The target was a profilin from Chelicerata, a member of a family of small actin-binding proteins. The site lay across its N-terminal and C-terminal helices, taking in both ends of the chain and a nearby strand and loop. The binder was an antibody Fv.

Target sequence: MSWQAYVDNQICSQVSCKIAVIAGLQDGTVWAKYEADEHSKITPEELKAIADTMKNNPGAFQETGIRFGGEKFFCLHAENNLLRGRKGSSALCIVATNTCLLAAATTDGFPPGQLNTVIEKLGDYLRSSNY

Starting design: VH: QVQLVQSGAEVKKPGSSVKVSCKASGYTFSRHEIHWVRQAPGQGLEWMGEILPLFDNIDYNQRFKGRVTITADESTSTAYMELSSLRSEDTAVYYCARVIRPPTGALDIWGQGTLVTVSS VL: DIVMTQTPLSLSVTPGQPASISCRSSQSLPEYLGNITPHWYLQKPGQSPQLLIYELSNRFSGVPDRFSGSGSGTDFTLKISRVEAEDVGVYYCMQHIDDLITFGQGTKLEIK

A model of the two together, with the target as the first chain:
Amino acid sequence: MSWQAYVDNQICSQVSCKIAVIAGLQDGTVWAKYEADEHSKITPEELKAIADTMKNNPGAFQETGIRFGGEKFFCLHAENNLLRGRKGSSALCIVATNTCLLAAATTDGFPPGQLNTVIEKLGDYLRSSNY
Amino acid sequence: QVQLVQSGAEVKKPGSSVKVSCKASGYTFSRHEIHWVRQAPGQGLEWMGEILPLFDNIDYNQRFKGRVTITADESTSTAYMELSSLRSEDTAVYYCARVIRPPTGALDIWGQGTLVTVSS
Amino acid sequence: DIVMTQTPLSLSVTPGQPASISCRSSQSLPEYLGNITPHWYLQKPGQSPQLLIYELSNRFSGVPDRFSGSGSGTDFTLKISRVEAEDVGVYYCMQHIDDLITFGQGTKLEIK
């Protein structure tokens, strides 16, 4: 199945998303995405900036916040391969594998634990498949 | 050894249903997609649909208009394809095949095929 | 739907001679990680299909180096540098974009 099927069937079927994306880790190239409306836009440049900071200095997110989909999230957790954030009642989870970046931001009020489980489980699966 | 072993040949009447099984061995069943592909006599290959058992993630070829149901049972490492409202043009060999890894779609291991004959 | 058109539909080759099979897609096929197509299969007489070439140009394990795949955009080719008797069968190209898998109609290879 396609990358778009993973976004649609594996992420968005279980998580009420403002944005969901699978992208190339090195350049932020979007392989597949879902965006709920015109205010929820993701760009390759934004994704590349996130990936570079996760790789080189993930602690910087605690000072700057996480800019995702044109919004700024408070950083709750930052590691080289895992980023979690919050803006109000919207949650953000970002996972880096060896080759790709998996990210989603929820609509308001969606449980962050469910978001984290879905994104991190898909990340583990892709790593075990040599992504 | 990685293999897919399918259920035996079936003869069916028009309007009935058939359920073909595909038992996997030699790999972690839940982590690989299983695809269903059919081949009518003297014809080419036609994709029917797929399942990734780990997430119960299923896609269908819309040409079958809801006549096909694909399922998996992780406890027995077995995938199933059920085709309902059978017609004579559904006479074909039905294959299951494994994908190497997501999302390549490359089918590296194929079952032996199951002949389904639909005749009045 | 993406249509995959193979030419020729049948060919007859003297052993030791080269063979070339074309596969043309109705739209450009993607070339990024995890979404590189076509794949090529051989179905020998009375057998299930078997993978030959995956992701455009990579030989599957155990496939002799006389088989090669190439192409870009909409035009793709499978070549056999020196045909052997064991190469008899039907060759299929396959693509998978937008959650729809389609095969070419097949090319039957026979020995003269």

All structures here were modeled, and every verdict on binding is a prediction drawn from them, not a measurement. Binder residues carry H: or L: for the heavy or light chain, and target residues have no prefix. Numbering is sequential along each chain and follows no antibody scheme.

At the start, H:Arg31, H:Leu52, H:Leu54, H:Phe55 and H:Pro102 gathered around Tyr125 on the C-terminal helix, while H:Glu33 and H:Glu50 hydrogen-bonded to the backbone of Met1. The light chain met Trp3 and Trp31 through CDR-L1, and Ser2 through CDR-L3. Each new design was made from the running best and compared with it.

The first mutation was H:N57Y, and its predicted effect was positive. In CDR-H2, the asparagine had rested against Met1 and Asn9 and hydrogen-bonded to the latter. Tyrosine kept both neighbors without that bond, so its broader ring may have covered this surface better. Elsewhere, L:Tyr32 gained a hydrogen bond to the Trp31 backbone and H:Glu33 lost its bond to Tyr6. This design became the running best.

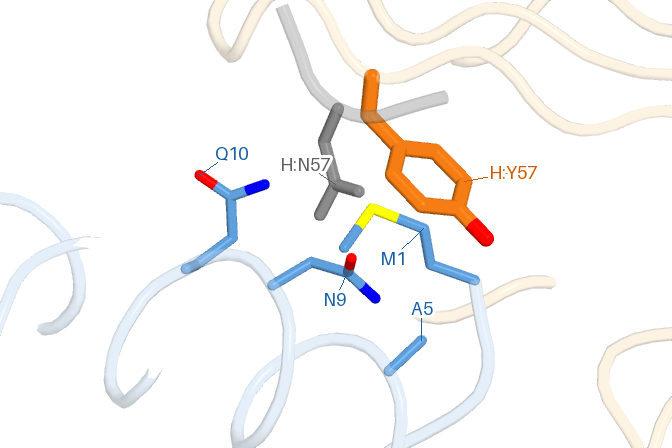
H:N57Y is shown with the old side chain in gray, the new one in orange, and target residues Met1, Ala5, Asn9 and Gln10 in blue. Here and below, any dashes link polar atoms that lie close in one sampled model; a bond that most other predictions lack is treated as absent in the text.

The pair H:L54I/L:L33N was computed to be neutral and was not kept. Isoleucine in CDR-H2 lay against Tyr125 as leucine had. In CDR-L1, asparagine preserved the backbone hydrogen bond to Trp3 and the contact with Trp31 but gave up Thr99 and Tyr131. Either those contacts mattered little, or something offset their loss, such as H:Leu52 settling against Tyr125.

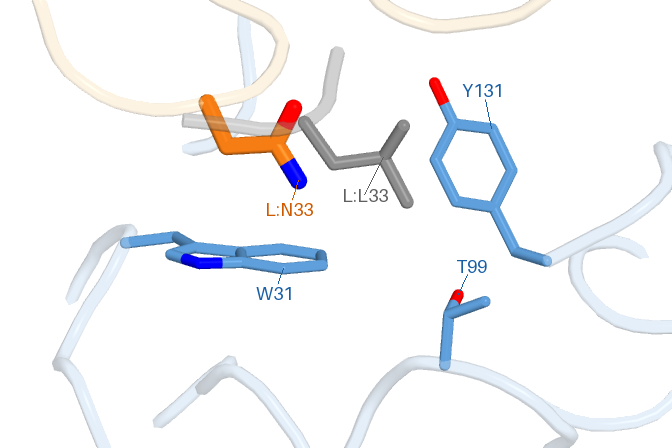
L:L33N is shown beside the target's Trp31, Thr99 and Tyr131.

H:P102A was expected to hurt. This CDR-H3 proline had sat against Tyr125 and Ser129, with its backbone hydrogen-bonded to Tyr131, whereas alanine retained only Tyr125. The proline ring probably both supplied contact surface and held the loop in a shape that presented its backbone to the target. Proline stayed.

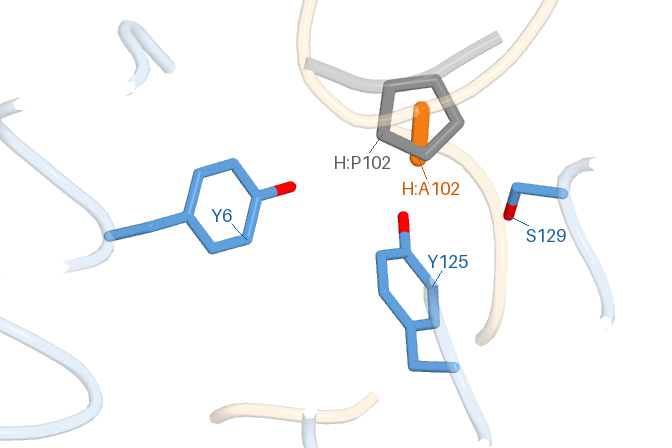
H:P102A is shown with the target's Tyr6, Tyr125 and Ser129.

With L:D99L, the design was expected to be a much weaker binder. The CDR-L3 aspartate had hydrogen-bonded to Ser2, while leucine only grazed Ser2 and Ala5. A bulky nonpolar group was probably a poor match for this polar spot, where it found little to bury itself against. A new hydrogen bond from H:Arg101 to Tyr131 did not make up the difference, and the mutation was dropped.

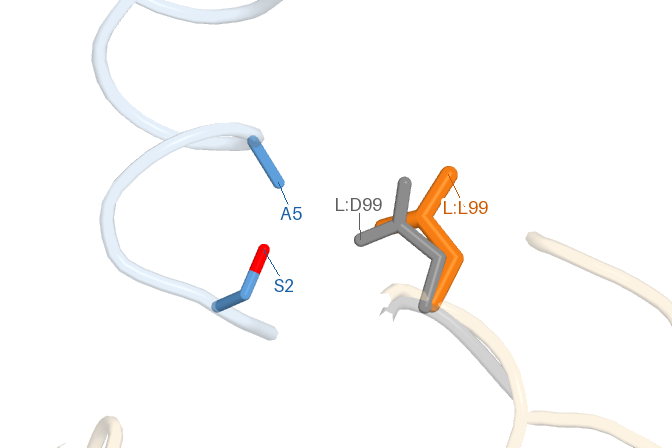
L:D99L appears next to the target's Ser2 and Ala5.

H:F55Y/H:R101T was computed to be strongly unfavorable. Tyrosine in CDR-H2 touched Gln10 and Tyr125 just as phenylalanine had. In CDR-H3, threonine met Ser129 where arginine had leaned on Tyr131, and neighboring H:Pro102 lost its backbone hydrogen bond to Tyr131. A looser hold on the target's last residue is a plausible cause, although a cost from the added tyrosine hydroxyl could not be excluded. Neither mutation was kept.

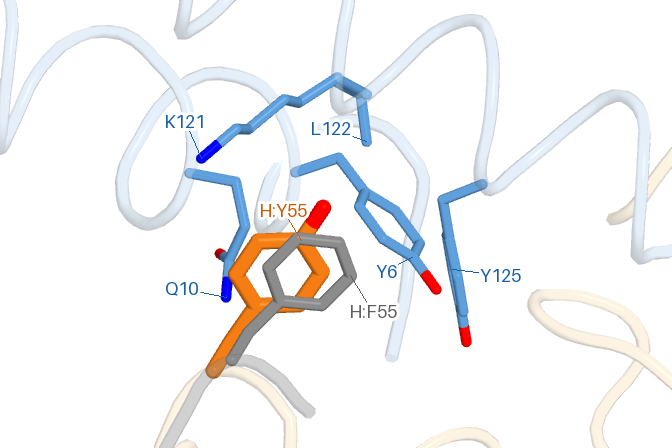
H:F55Y is shown among the target's Tyr6, Gln10, Lys121, Leu122 and Tyr125.

The design carrying H:P103G/L:D99N was expected to be a stronger binder. Glycine gave up proline's packing against Ser2, Trp3 and Tyr131 and only brushed the target, but adjacent H:Pro102 gained packing against Leu126 and Tyr131, and H:Glu33 recovered its bond to Tyr6. Asparagine at L:99 touched Met1 and bonded to the backbone of Ser2 instead of its side chain. CDR-L1 lost hydrogen bonds to Trp3 and Trp31.

A more flexible CDR-H3 may have let H:Pro102 seat more deeply, or removing the aspartate's charge may have suited the N-terminal segment. The two effects could not be separated, and both mutations entered the running best.

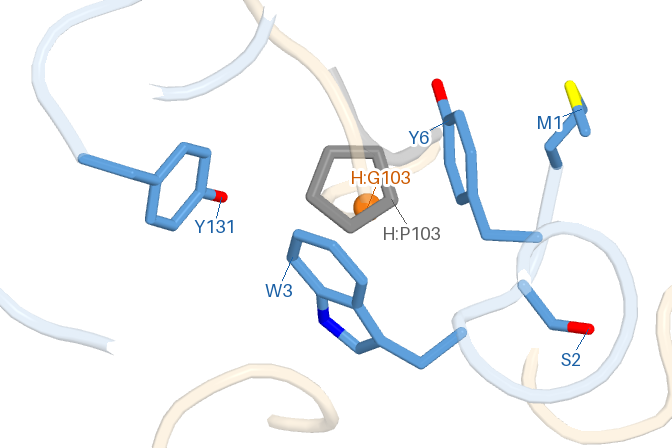
H:P103G is shown with the target's Met1, Ser2, Trp3, Tyr6 and Tyr131.

For H:E50V/H:P102W, the predicted effect was strongly negative. Valine in CDR-H2 lost the glutamate's packing and hydrogen bond with Met1. Tryptophan reached Met1 and Trp3 and bonded to Ser129, but it left Tyr125, and H:Arg31 lost its bond to that residue's backbone. Releasing Met1, crowding the space between the helices, or both could account for the result. The pair was discarded.

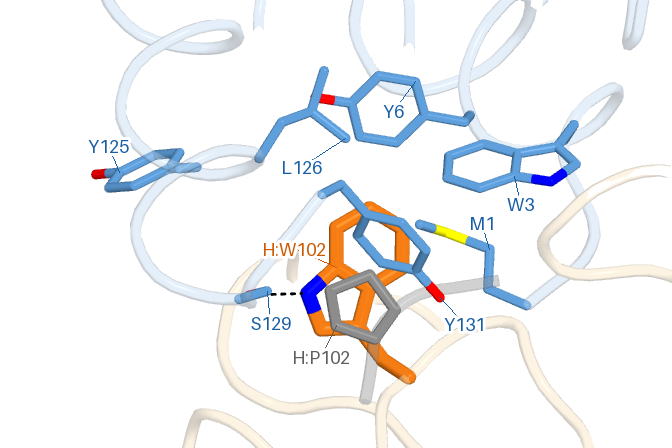
H:P102W appears among the target's Met1, Trp3, Tyr6, Tyr125, Leu126, Ser129 and Tyr131.

H:P102N was computed to be unfavorable. Asparagine kept the backbone bond to Tyr131 and added a hydrogen bond to Tyr125, but it surrendered proline's packing against Tyr6, Tyr125, Leu126, Ser129 and Tyr131. H:Arg31 also came away from Tyr125. This largely aromatic, nonpolar pocket appeared to favor a snug ring over an extra polar bond, and proline was retained.

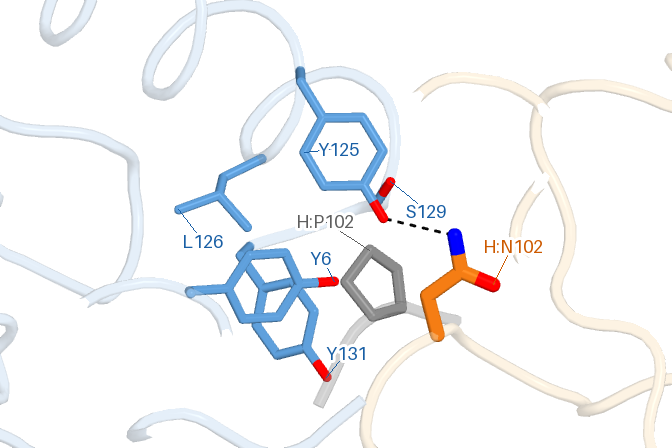
H:P102N is shown with the target's Tyr6, Tyr125, Leu126, Ser129 and Tyr131.

L:N99S left predicted binding essentially unchanged. Serine made only glancing contact with Ser2, losing asparagine's backbone bond there and its contact with Met1. Meanwhile L:Asn35 came against Trp3 and bonded to its backbone, which may have compensated. Set beside the leucine result, this suggested that a small polar residue at L:99 mattered more than any particular bond. The running best kept asparagine.

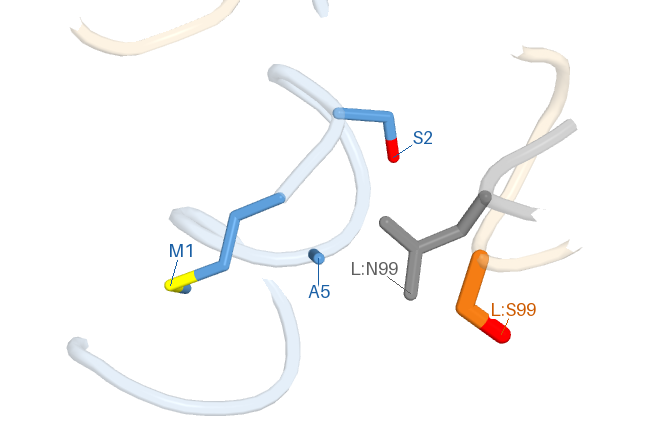
L:N99S appears beside the target's Met1, Ser2 and Ala5.

L:H96F was expected to help. The CDR-L3 histidine had hardly reached Met1 and Ser2, whereas phenylalanine packed against both, and L:Asn99 gained a hydrogen bond to the Ser2 side chain. A nonpolar ring probably made a better partner for methionine. Although H:Glu33 lost its bond to Tyr6 and CDR-L1 shed some contact with Thr29 and Trp31, this design became the running best.

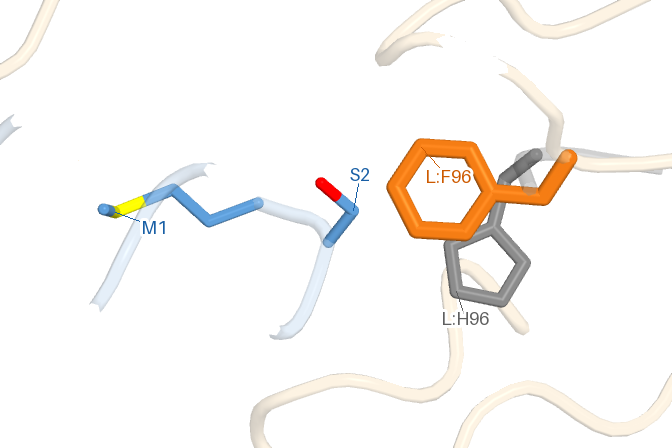
L:H96F is shown with the target's Met1 and Ser2.

The predicted effect of H:H32Y/L:N35Q was negative. Neither histidine nor tyrosine at H:32, in CDR-H1, made lasting contact with the target. Glutamine in CDR-L1 lay against Ser2 and Trp3, where asparagine had only skimmed Trp3. H:Phe55 lost its contact with Lys121, but otherwise the contacts offered little explanation. Both mutations were set aside.

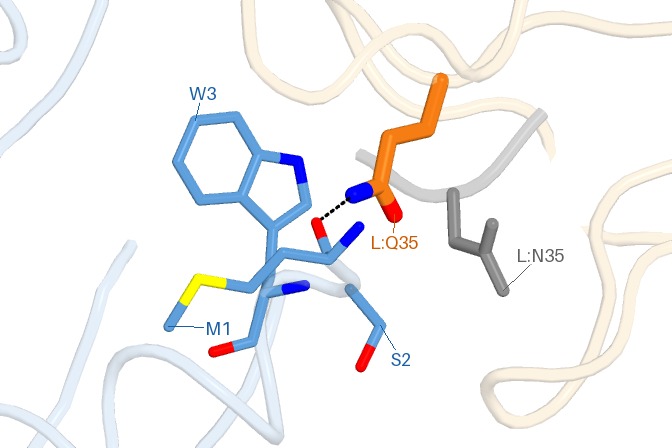
L:N35Q is shown near the target's Met1, Ser2 and Trp3.

H:Y57V gave a design expected to be a weaker binder. Valine still touched Met1 and Asn9, while H:Leu52 shifted from Tyr6 to Tyr125 and H:Glu33 regained its bond to Tyr6. With the same partners at H:57, the cause was not evident, though a short branched side chain may have covered them less fully than the ring. Tyrosine remained.

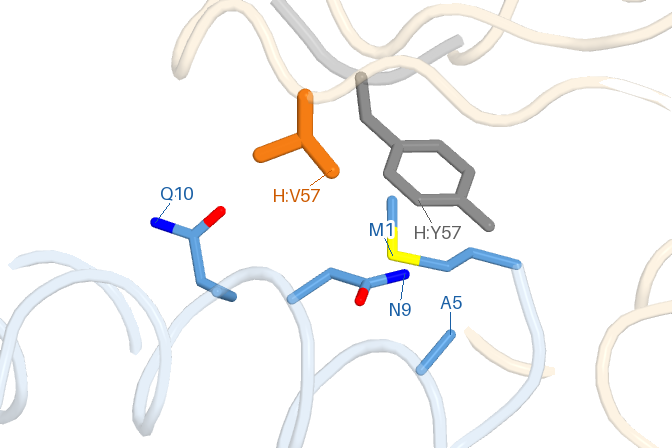
H:Y57V appears with the target's Met1, Ala5, Asn9 and Gln10.

L:G34A was expected neither to help nor to hurt. In CDR-L1, glycine's backbone hydrogen bond to Trp3 gave way to alanine packing against Trp3 and Trp31, and L:Asn99 lost its bond to the Ser2 side chain. The added nonpolar contact seemed to balance the polar losses, and glycine stayed.

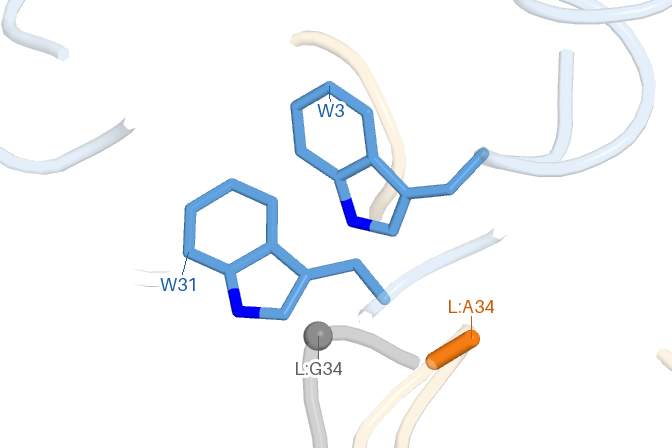
L:G34A is shown beside the target's Trp3 and Trp31.

The combination L:G34A/L:N35Q was computed to be neutral. Here alanine lost the backbone bond to Trp3 and made only light contact with the tryptophans, while glutamine reached Ser2. L:Asn99 again lost its bond to the Ser2 side chain. The loop apparently exchanged one modest interaction for another, and the running best stood.

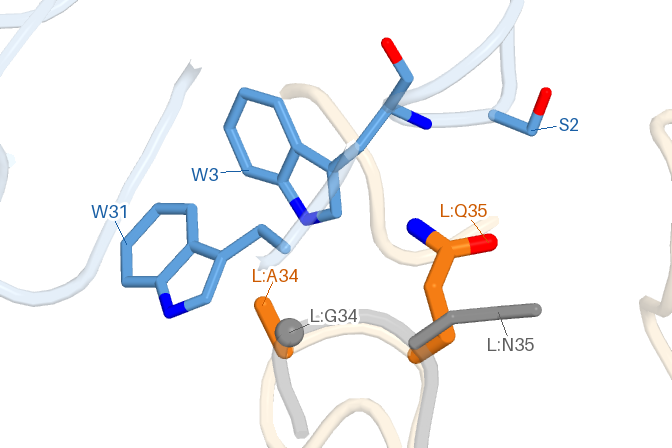
L:G34A/L:N35Q is shown with the target's Ser2, Trp3 and Trp31.

H:R31S/H:G103L was expected to hurt. Serine in CDR-H1 kept the bond from its own backbone to Tyr125, but lost arginine's packing there and its bonds to Ser128 and the Tyr125 backbone. Leucine gained packing against Ser2, Trp3, Tyr6 and Tyr131, while H:Pro102 lost Tyr6 and Leu126 and H:Leu52 lost Tyr6. The shorter reach at H:31 or displacement of neighbors by the leucine could each have been responsible. Neither was carried forward.

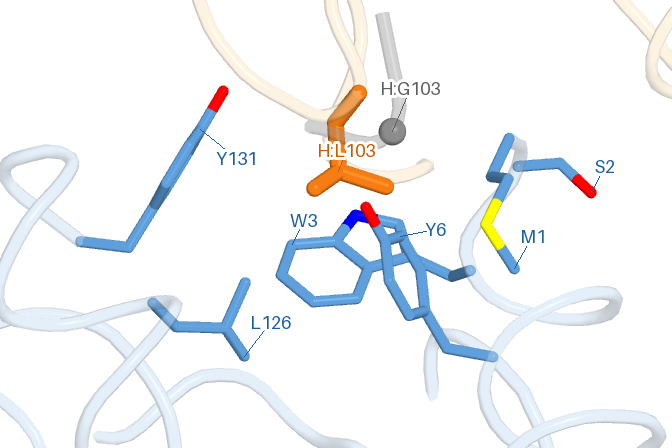
H:G103L appears among the target's Met1, Ser2, Trp3, Tyr6, Leu126 and Tyr131.

On its own, L:N35Q had no appreciable predicted effect and was not adopted. Glutamine packed more fully against Trp3, while L:Asn99 lost its bond to the Ser2 side chain. This pointed to H:H32Y, alone or in combination, as the likely liability in H:H32Y/L:N35Q, perhaps through an indirect effect on loop shape.

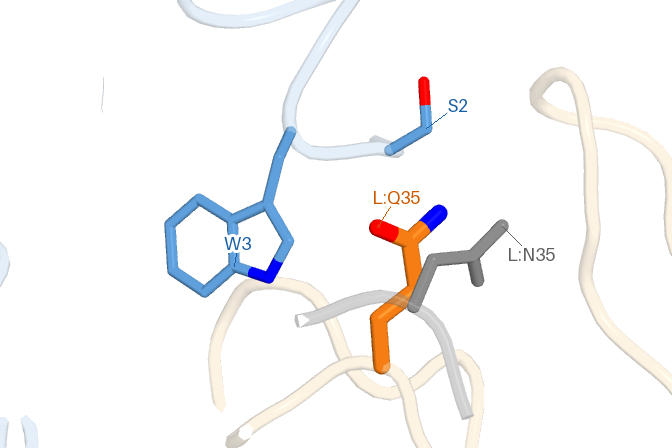
L:N35Q is shown next to the target's Ser2 and Trp3.

The best design overall carried H:N57Y/H:P103G/L:H96F/L:D99N. It was expected to be a much stronger binder than the starting design, and its interface was modeled with confidence.

Final design: VH: QVQLVQSGAEVKKPGSSVKVSCKASGYTFSRHEIHWVRQAPGQGLEWMGEILPLFDYIDYNQRFKGRVTITADESTSTAYMELSSLRSEDTAVYYCARVIRPGTGALDIWGQGTLVTVSS VL: DIVMTQTPLSLSVTPGQPASISCRSSQSLPEYLGNITPHWYLQKPGQSPQLLIYELSNRFSGVPDRFSGSGSGTDFTLKISRVEAEDVGVYYCMQFIDNLITFGQGTKLEIK

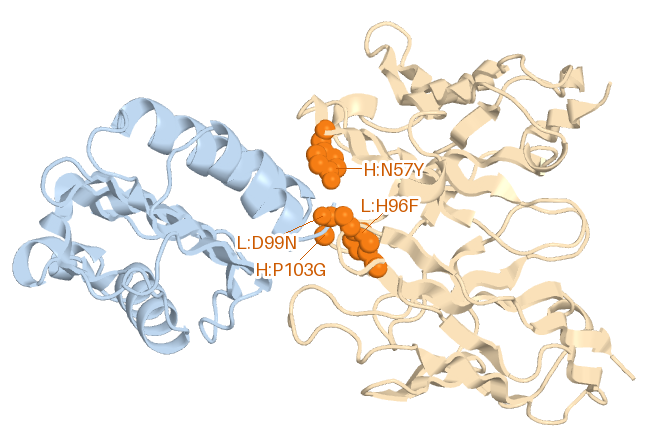
The whole final complex is shown with the target in pale blue, the binder in pale orange, and the side chains that differ from the start as orange spheres.

Taken together, the predictions favored a binder that enclosed the target's N-terminus while holding the end of its C-terminal helix. Around Met1 and Ser2, they favored aromatic rings at H:57 and L:96 and a small polar residue, asparagine or serine, at L:99, with H:Glu33 and H:Glu50 bonding to the Met1 backbone. Between the helices they favored proline at H:102, set against Tyr6, Tyr125, Leu126, Ser129 and Tyr131. Glycine at H:103 accompanied that fit, though its benefit was seen only together with L:D99N. H:Arg31 on Tyr125 and Ser128, H:Phe55 on Gln10, Lys121 and Tyr125, and H:Arg101 on Tyr131 also looked worth preserving, but the evidence for them, as for H:Glu50, came from paired mutations.

The predictions argued against replacing H:Pro102, placing leucine at L:99 or shrinking H:57 to valine, and less directly against leucine at H:103 or tyrosine at H:32. CDR-L1, facing Trp3 and Trp31, tolerated modest changes at L:33 to L:35 without a computed gain. New contacts tended not to pay when they came at the expense of those around Tyr125 and Tyr131.